Side-chain changes in a nanobody designed against a DUF4387 domain-containing protein

Target sequence: MVKLKDIVKIVRSKNAGPFKLTIDLFFDDKDKYLLVKNSKTITKRKIAKIYRIPEENVEGIFFVDNVLGIKITIIKKTASDEIYATDVYGAQQHIPIMDLTIQP

Starting nanobody sequence: DVQLVESGGGLVQPGGSLRLSCAASESIKGYPFLAWYRQGPGEQRELVAVIIGKTFTSYADSVKGRFTISRDNAKNMVYLLMSNLRPEDTAVYYCNRGYNSPWGQGTQVTVSS

Computed backbone of the complex, before any changes:
């Protein structure tokens, strides 16, 4: 079983304002990048399920071929979501996505 | 669509070795993902080994250290070298490129004393 964490090179997240989260994925290998890009591994539906948000709150998934990068933007909800997310995820906001199974 | 034909299965004693082959009908050089799966009696098909590009490999825990996946792009072949075989490795083995590509007929591996 191959997971996103096994093939991604750099993963980072940052807040984009008080209610947005941006997750950036970078690959060092074109085959790994294309595998993720051209499969069902990262979809709005799966991201929404992981972060327990409506699918429409996954604002976008953007593929940047020349840097082998994927940008995911999501809308985080209220202060209660922040409290719950802090209790559940504790460290880094991108950790939940890292266990996604590669599905080519 | 590409056709992948599995071969090399057979009856082998526990502790034995086999090399499975997967012949492609077209060049595999452009396939980022190639994998071996297996299906035991009454079981769902499970992922056994993956090769991504030329060098990244990953294995199911049950076969790690015993099985080796490789690819030969010049020959349009994918291989699964199986060593130290156990009765629980008994299954039909399939290779596949993912992306909902068609399954071949597979090749039967039977490990029995």
């Amino acid at each position: 079983m191959v997971k996103l964490k096994d093939i991604v090179k750099i993963v980072r997240s940052k807040n984009a304002g008080p209610f947005k989260l941006t997750i950036d994925l970078f690959f060092d290998d074109k085959d790994k990048y294309l595998l993720v890009k051209n499969s069902k591994t990262i979809t709005k539906r799966k991201i929404a399920k992981i972060y327990r948000i409506p699918e429409e709150n996954v604002e976008g998934i953007f593929f940047v071929d020349n840097v082998l990068g994927i940008k995911i933007t999501i809308i985080k909800k209220t202060a209660s979501d922040e409290i719950y997310a802090t209790d559940v995820y504790g460290a880094q906001q991108h950790i939940p996505i890292m266990d996604l199974t590669i599905q080519p | 669509d590409v056709q992948l034909v599995e071969s090399g299965g057979g009856l082998v004693q526990p502790g034995g070795s086999l090399r499975l082959s997967c012949a492609a009908s077209e060049s595999i050089k452009g396939y980022p993902f190639l994998a071996w799966y297996r299906q035991g009696p009454g079981e769902q098909r499970e992922l056994v080994a993956v090769i991504i590009g030329k060098t990244f490999t990953s294995y199911a825990d049950s076969v790690k250290g015993r099985f080796t996946i490789s690819r030969d792009n010049a020959k349009n072949m994918v291989y699964l070298l199986m060593s130290n075989l156990r009765p629980e490795d008994t299954a039909v083995y399939y290779c596949n490129r993912g992306y909902n590509s068609p399954w071949g007929q597979g090749t039967q591996v039977t490990v029995s004393s």

The site comprises target helix residues D6, I7, D31, K32, L34, L35, N38, S39 and K46, loop residue K40, and both ends of the chain shown, M1 and V2 and Q103 and P104. The starting nanobody meets it through P32 and F33 in CDR1, V50, I52 and F56 in CDR2, and Y99 in CDR3. Numbering runs sequentially along each chain, and residues belong to the nanobody unless labelled as the target's. All structures and binding outcomes here are computed predictions, not experimental observations. Each design is made from, and compared with, the working design, meaning the best so far.

The first design combines P32->S and G53->S. P32 rests against target D31, which G53 in CDR2 only grazes. The pair is predicted to be tolerated, scoring about level with the starting sequence, which remains the working design. Both serines hydrogen bond to target D31. These bonds may only repay the cost of taking polar groups out of water and losing the proline's rigidity.

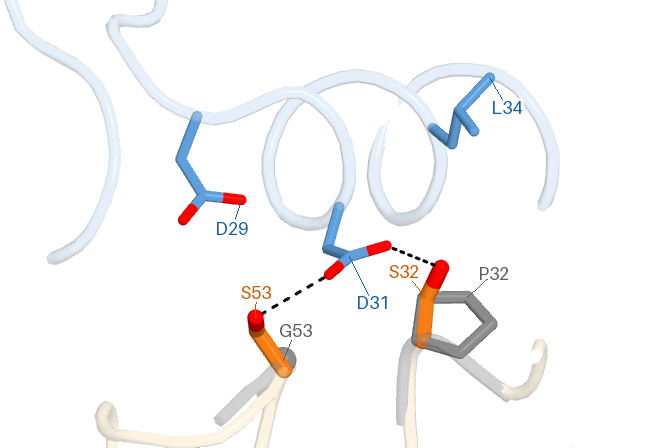
P32->S and G53->S beside target D29, D31 and L34, with old side chains gray, new ones orange and target residues blue. These views use one predicted model apiece and draw its polar contacts as dashes; the text follows the consensus of the predictions, so the two can differ.

G53->E is paired with N100->V. G53 lies at the edge of target D31, while N100 in CDR3 has no lasting contact. This design scores below the working design, and no reliable binding arrangement emerges. A glutamate beside target D31 would bring like charges together, a plausible cause, although the valine may also contribute.

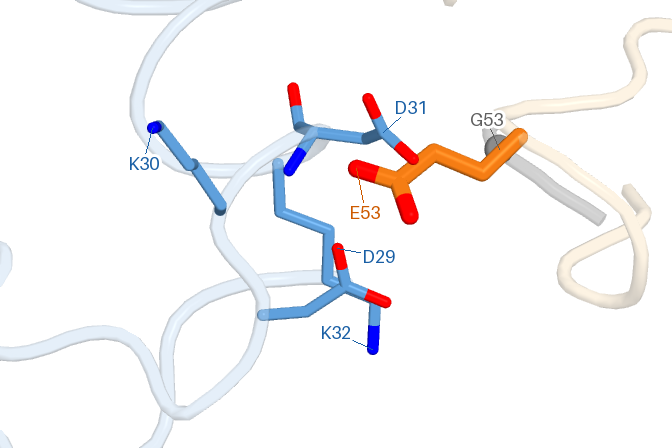
G53->E, laid onto the earlier design's pose, near target D29, K30, D31 and K32.

S58->F and Y99->S follow. S58 in CDR2 brushes target M1 and V2; Y99 lies against target N38, S39 and P104, with a main-chain hydrogen bond to the last. The changes are predicted to be damaging, and the nanobody's placement becomes uncertain. Serine would give up the ring's broad contact surface, while phenylalanine may crowd the target's N-terminus.

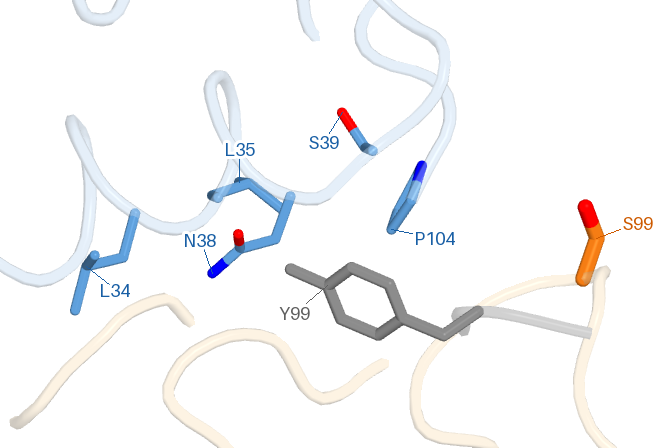
Y99->S, laid onto the earlier design's pose, with target L35, N38, S39 and P104.

The next design carries P32->K and F56->W. P32 contacts target D31, and F56 sits among target V2, D6, I7 and K32. It scores below the working design, with no well-defined complex. Lysine could in principle pair with target D31, but its long, flexible chain may fit poorly there, and tryptophan may be too large for the space that phenylalanine fills.

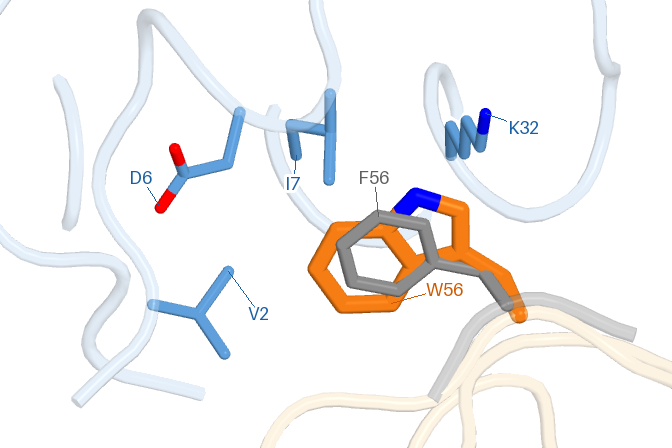
F56->W, laid onto the earlier design's pose, among target V2, D6, I7 and K32.

P32->K is also combined with I52->Y, replacing the proline beside target D31 and an isoleucine that touches target K32 and L35. The combination is predicted to be damaging and yields no dependable pose. The shared lysine could account for both this result and the previous one, but tyrosine may also be too bulky against the target helix.

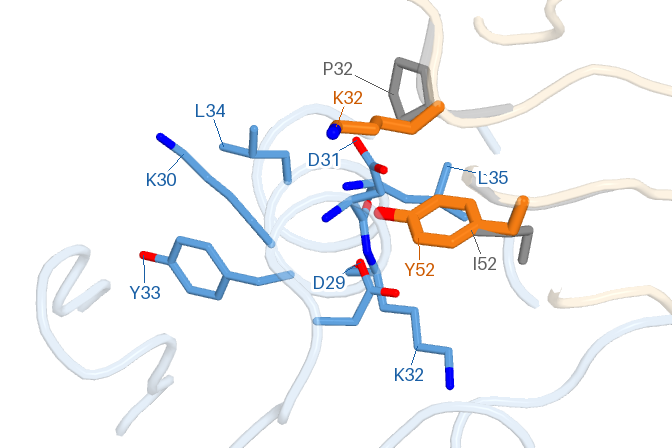
I52->Y and P32->K, laid onto the earlier design's pose, near target D31, K32, L34 and L35.

F33->Y and I52->V alter the ring that lies against target L35 and P104 and the isoleucine beside target K32 and L35. The result scores far above the working design and replaces it. Y33 keeps the ring's partners, and V52 touches target D31 and K32. Elsewhere, P32 reaches target L34, framework Y37 hydrogen bonds to the backbone of target P104, and framework L47 meets target M1, while F56 leaves target D6 and Y99 no longer rests on target P104. This suggests that the nanobody settles in slightly differently, perhaps helped by the smaller valine, though neither change is tested alone.

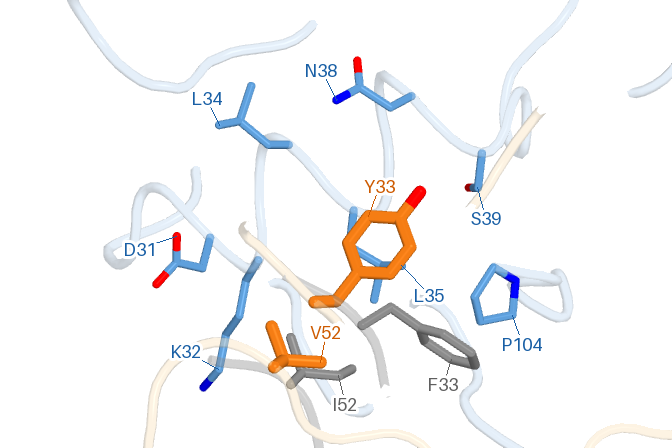
I52->V and F33->Y with target D31, K32, L35 and P104.

L34->V and Y99->R come next. L34 in CDR1 makes no consistent contact, and Y99 now lies against target N38 and K40. These changes are predicted to be advantageous and enter the working design. V34 stays off the target and R99 rests against target P104, although Y59 loses a main-chain hydrogen bond with target M1. Arginine's long chain and hydrogen-bond donors may suit the target's C-terminus, but an indirect effect of the valine is also possible.

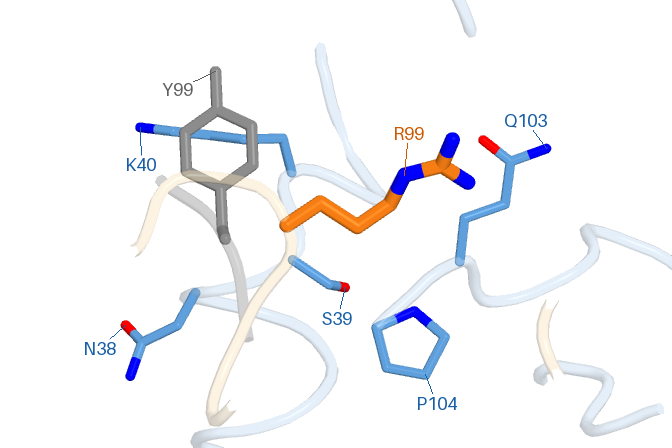
Y99->R with target N38, S39, K40, Q103 and P104.

P32->S is tried with Y33->F. The proline touches target D31 and L34, and the tyrosine touches target L35 and P104. The design scores below the working design. S32 retains only target D31, and although F33 keeps the same partners, V50 and R99 both lose touch with target P104. The proline's nonpolar contact, the tyrosine's hydroxyl or both may help to seat the nanobody.

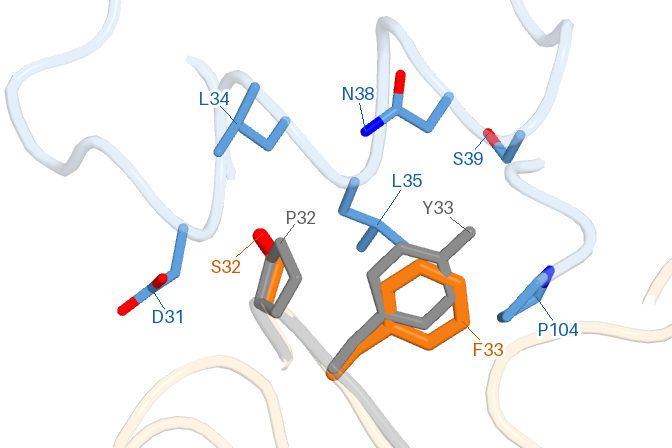
Y33->F and P32->S beside target D31, L34, L35 and P104.

Y33->F and R99->Y restore the starting residues at positions that contact target L35 and P104, and target P104, respectively. Together they are predicted to be strongly damaging. F33 keeps its partners, whereas Y99 touches target K40 instead of target P104. The size of the drop is consistent with both the hydroxyl and the arginine mattering, though the contacts reveal no specific role for the hydroxyl.

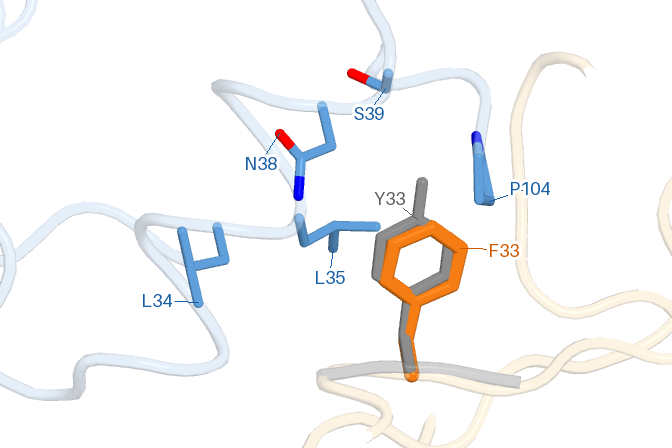
Y33->F with target L34, L35, N38, S39 and P104.

F56->N accompanies G98->L. F56 leans on target I7 and K32, and G98 in CDR3 just reaches target P104. This design scores far below the working design and cannot be placed reliably on the target. Asparagine would be a poor substitute for a ring against isoleucine and the hydrocarbon stem of lysine, and leucine may crowd the target's C-terminus or strain the loop.

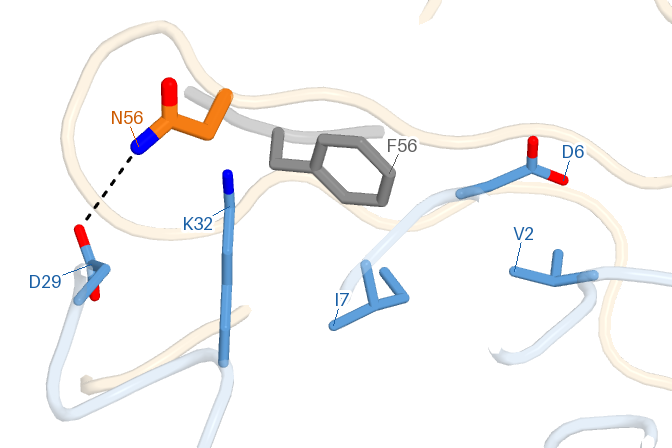
F56->N, laid onto the earlier design's pose, near target V2, D6, I7 and K32.

P32->R and Y33->H change the CDR1 pair that covers target D31, L34, L35 and P104. They are predicted to be severely damaging. R32 only skims target D31, forming no salt bridge. H33 still touches target L35 and P104, but R99 loses the latter. Opposite charge evidently does not guarantee pairing, and the smaller, more polar histidine probably suits these nonpolar partners less well.

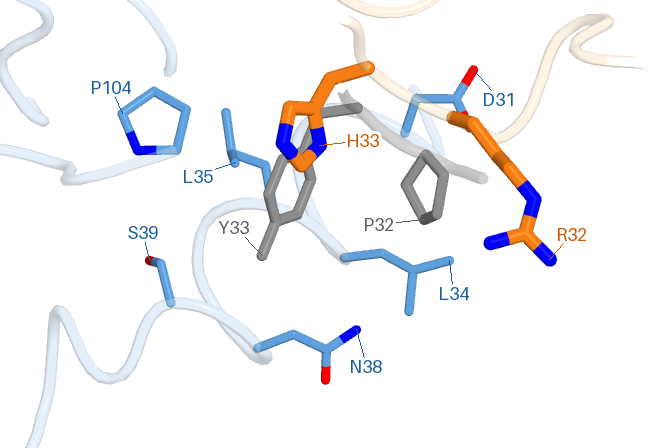
Y33->H and P32->R beside target D31, L34, L35 and P104.

The same pair, with the same contacts, undergoes P32->A and Y33->N. The design falls far below the working design in score. A32 keeps only target D31 and N33 only target L35, while R99 moves from target P104 to target K40. The smaller side chains appear unable to cover the leucines and terminal proline of the target together.

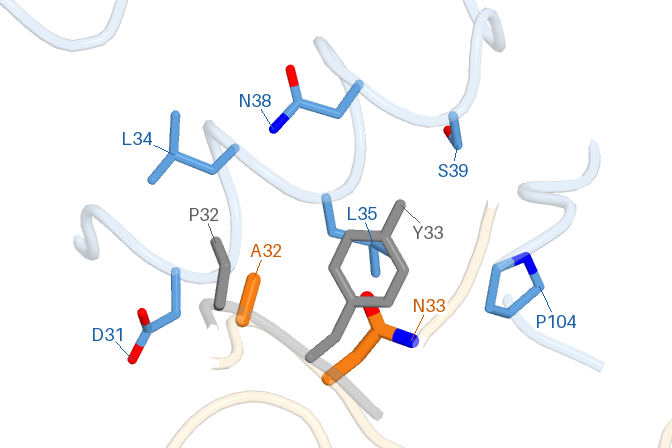
Y33->N and P32->A beside target D31, L34, L35 and P104.

Y33->A removes the ring lying against target L35 and P104, and S58->G removes a side chain in slight contact with target M1 and V2. The predicted effect is highly damaging. G58 is as marginal as the serine was, but A33 reaches only target L35, and R99 again loses target P104. Loss of the ring is the likelier cause, since it seems to help hold the target's C-terminus in place.

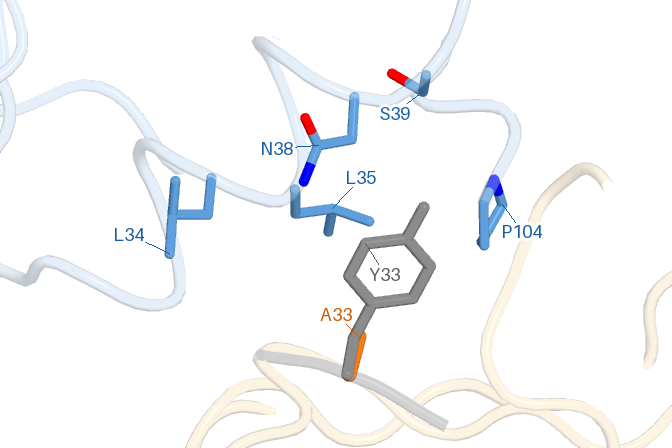
Y33->A with target L34, L35, N38, S39 and P104.

Y31->V in CDR1 and S101->A in CDR3 replace residues with no persistent target contact. The design scores above the working design, and both changes are carried forward. Neither new residue touches the target, but R99 gains a hydrogen bond to the backbone of target S39. The contacts do not explain how this arises; an effect on loop shape is one possibility.

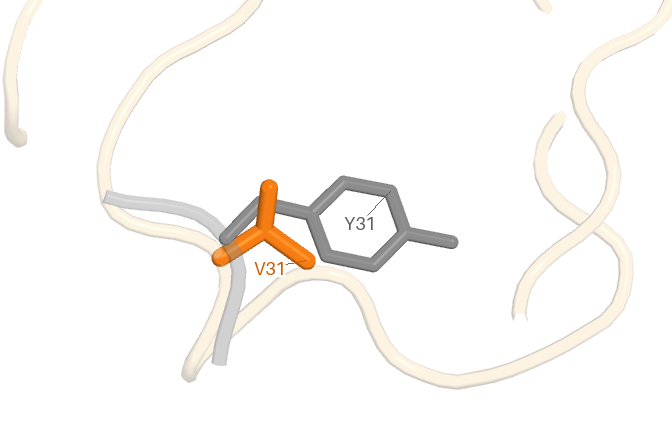
Y31->V, with no target residue close enough to be drawn.

P32->V is combined with S58->G. P32 contacts target D31 and L34, and S58 now hydrogen bonds to the backbone of target M1. The pair is predicted to be damaging. V32 keeps the proline's partners, but G58 merely grazes target V2, and V52 loses target K32. The missing serine hydroxyl may loosen CDR2, and valine cannot restrain the CDR1 backbone as proline does.

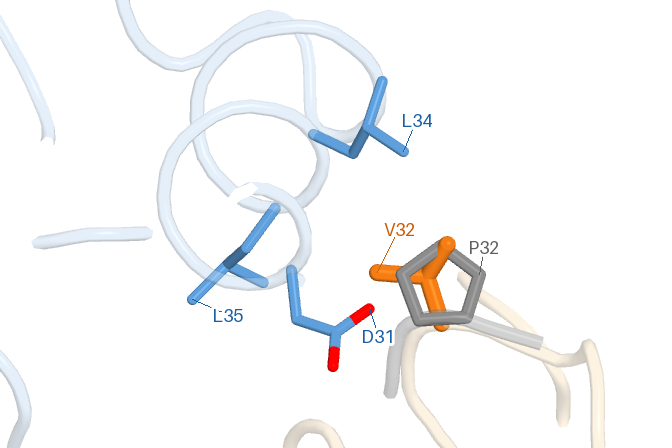
P32->V beside target D31, L34 and L35.

V52->D and F56->K place charges in CDR2, where the valine touches target D31 and K32 and the phenylalanine touches target I7 and K32. The design scores far below the working design, and no trustworthy complex is obtained. Both changes would sacrifice nonpolar contact, and each risks repulsion: aspartate from target D31, lysine from target K32.

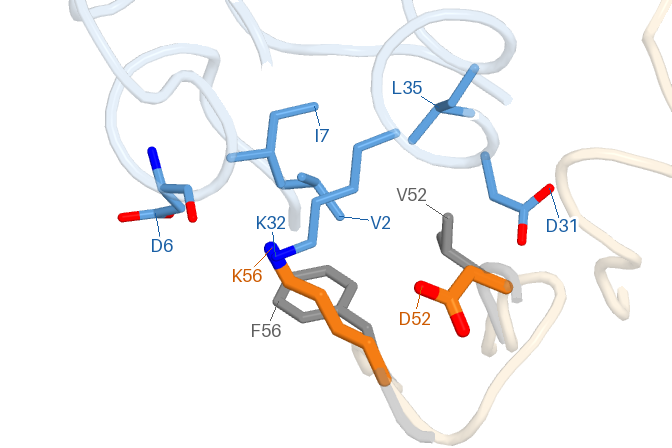
F56->K and V52->D, laid onto the earlier design's pose, near target I7, D31, K32 and L35.

Y33->L is paired with R99->F. Y33 rests against target L35 and P104. R99 now lies along target Q103 and P104, hydrogen bonds to the backbones of target S39 and Q103, and shares a main-chain hydrogen bond with target P104, despite the nearby positive charge of target K46. The changes are predicted to be strongly damaging, leaving the binding arrangement unresolved. Phenylalanine cannot supply arginine's side-chain hydrogen bonds, and leucine lacks tyrosine's flat face and hydroxyl, so hydrophobicity alone seems insufficient.

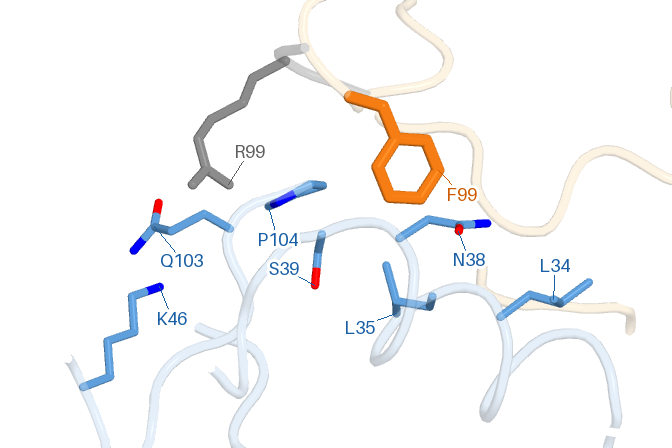
R99->F with target S39, K46, Q103 and P104.

S58->A and R99->L replace the serine bonded to target M1 and the arginine bonded to target S39, Q103 and P104. This design scores below the working design. A58 touches target V2 and L99 touches target N38, with none of the former hydrogen bonds. Nonpolar contact apparently fails to compensate, even with the like charge near target K46 removed.

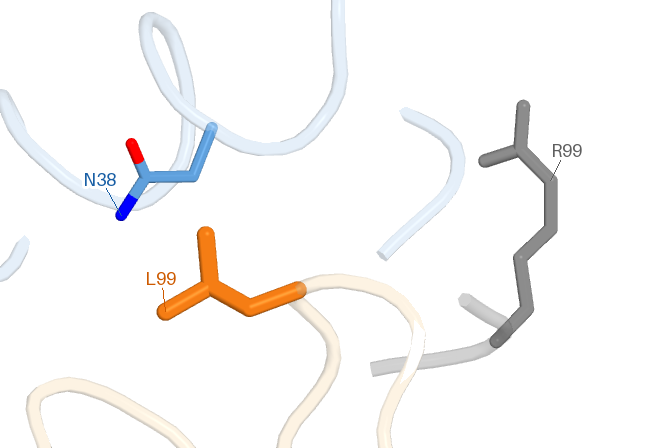
R99->L near target N38, with the old binder laid onto the new pose.

G98->I and R99->I replace the glycine at the fringe of target P104 and the arginine that links target S39, Q103 and P104. They are predicted to be very damaging, and the nanobody finds no convincing position. Adjacent branched side chains could distort CDR3 and crowd the target's C-terminus, besides removing the arginine's hydrogen-bond donors.

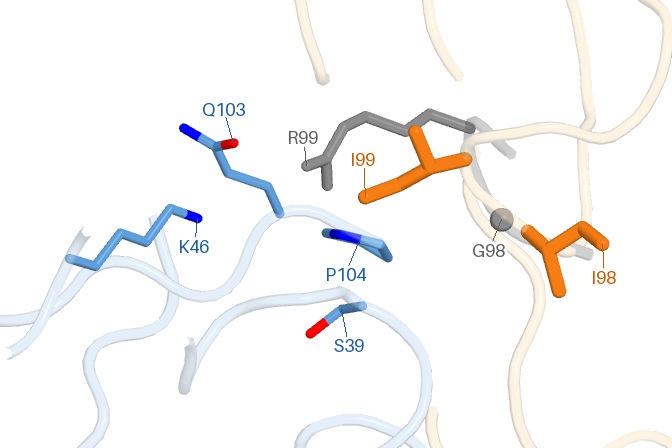
R99->I and G98->I with target S39, K46, Q103 and P104.

The best design overall carries Y31->V, F33->Y, L34->V, I52->V, Y99->R and S101->A. It scores far above the starting nanobody, and its interface is predicted with confidence.

Final nanobody sequence: DVQLVESGGGLVQPGGSLRLSCAASESIKGVPYVAWYRQGPGEQRELVAVIVGKTFTSYADSVKGRFTISRDNAKNMVYLLMSNLRPEDTAVYYCNRGRNAPWGQGTQVTVSS

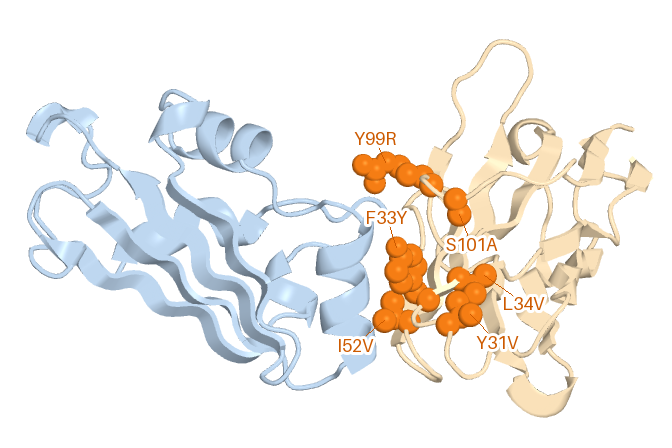
The whole final complex, with the target pale blue, the nanobody pale orange and the side chains that differ from the start as orange spheres.

Because the changes come in pairs, the preferences of single positions are inferences. Along the target helix bearing D31, K32, L34 and L35, the predictions favor compact nonpolar residues, proline at nanobody position 32 and valine at 52. They favor tyrosine at 33, spanning target L35 and P104, and phenylalanine at 56, against target I7 and K32.

At the target's chain ends, the predictions favor hydrogen bonds to backbone. Arginine at 99 engages target S39, Q103 and P104, framework Y37 bonds to target P104, and L47 and V50 lie against that same proline. Serine at 58 and the main chain of Y59 hold target M1. These terminal contacts could differ if the target sequence is part of a longer protein.

The predictions disfavor designs with long basic side chains at 32, anything other than tyrosine among the residues tried at 33, charge or extra bulk at 52 and 56, glutamate at 53, bulky replacements for glycine 98, and nonpolar replacements at 58 and 99. Overall, they favor a close nonpolar fit against the target's helices, with hydrogen bonds securing both ends of its chain.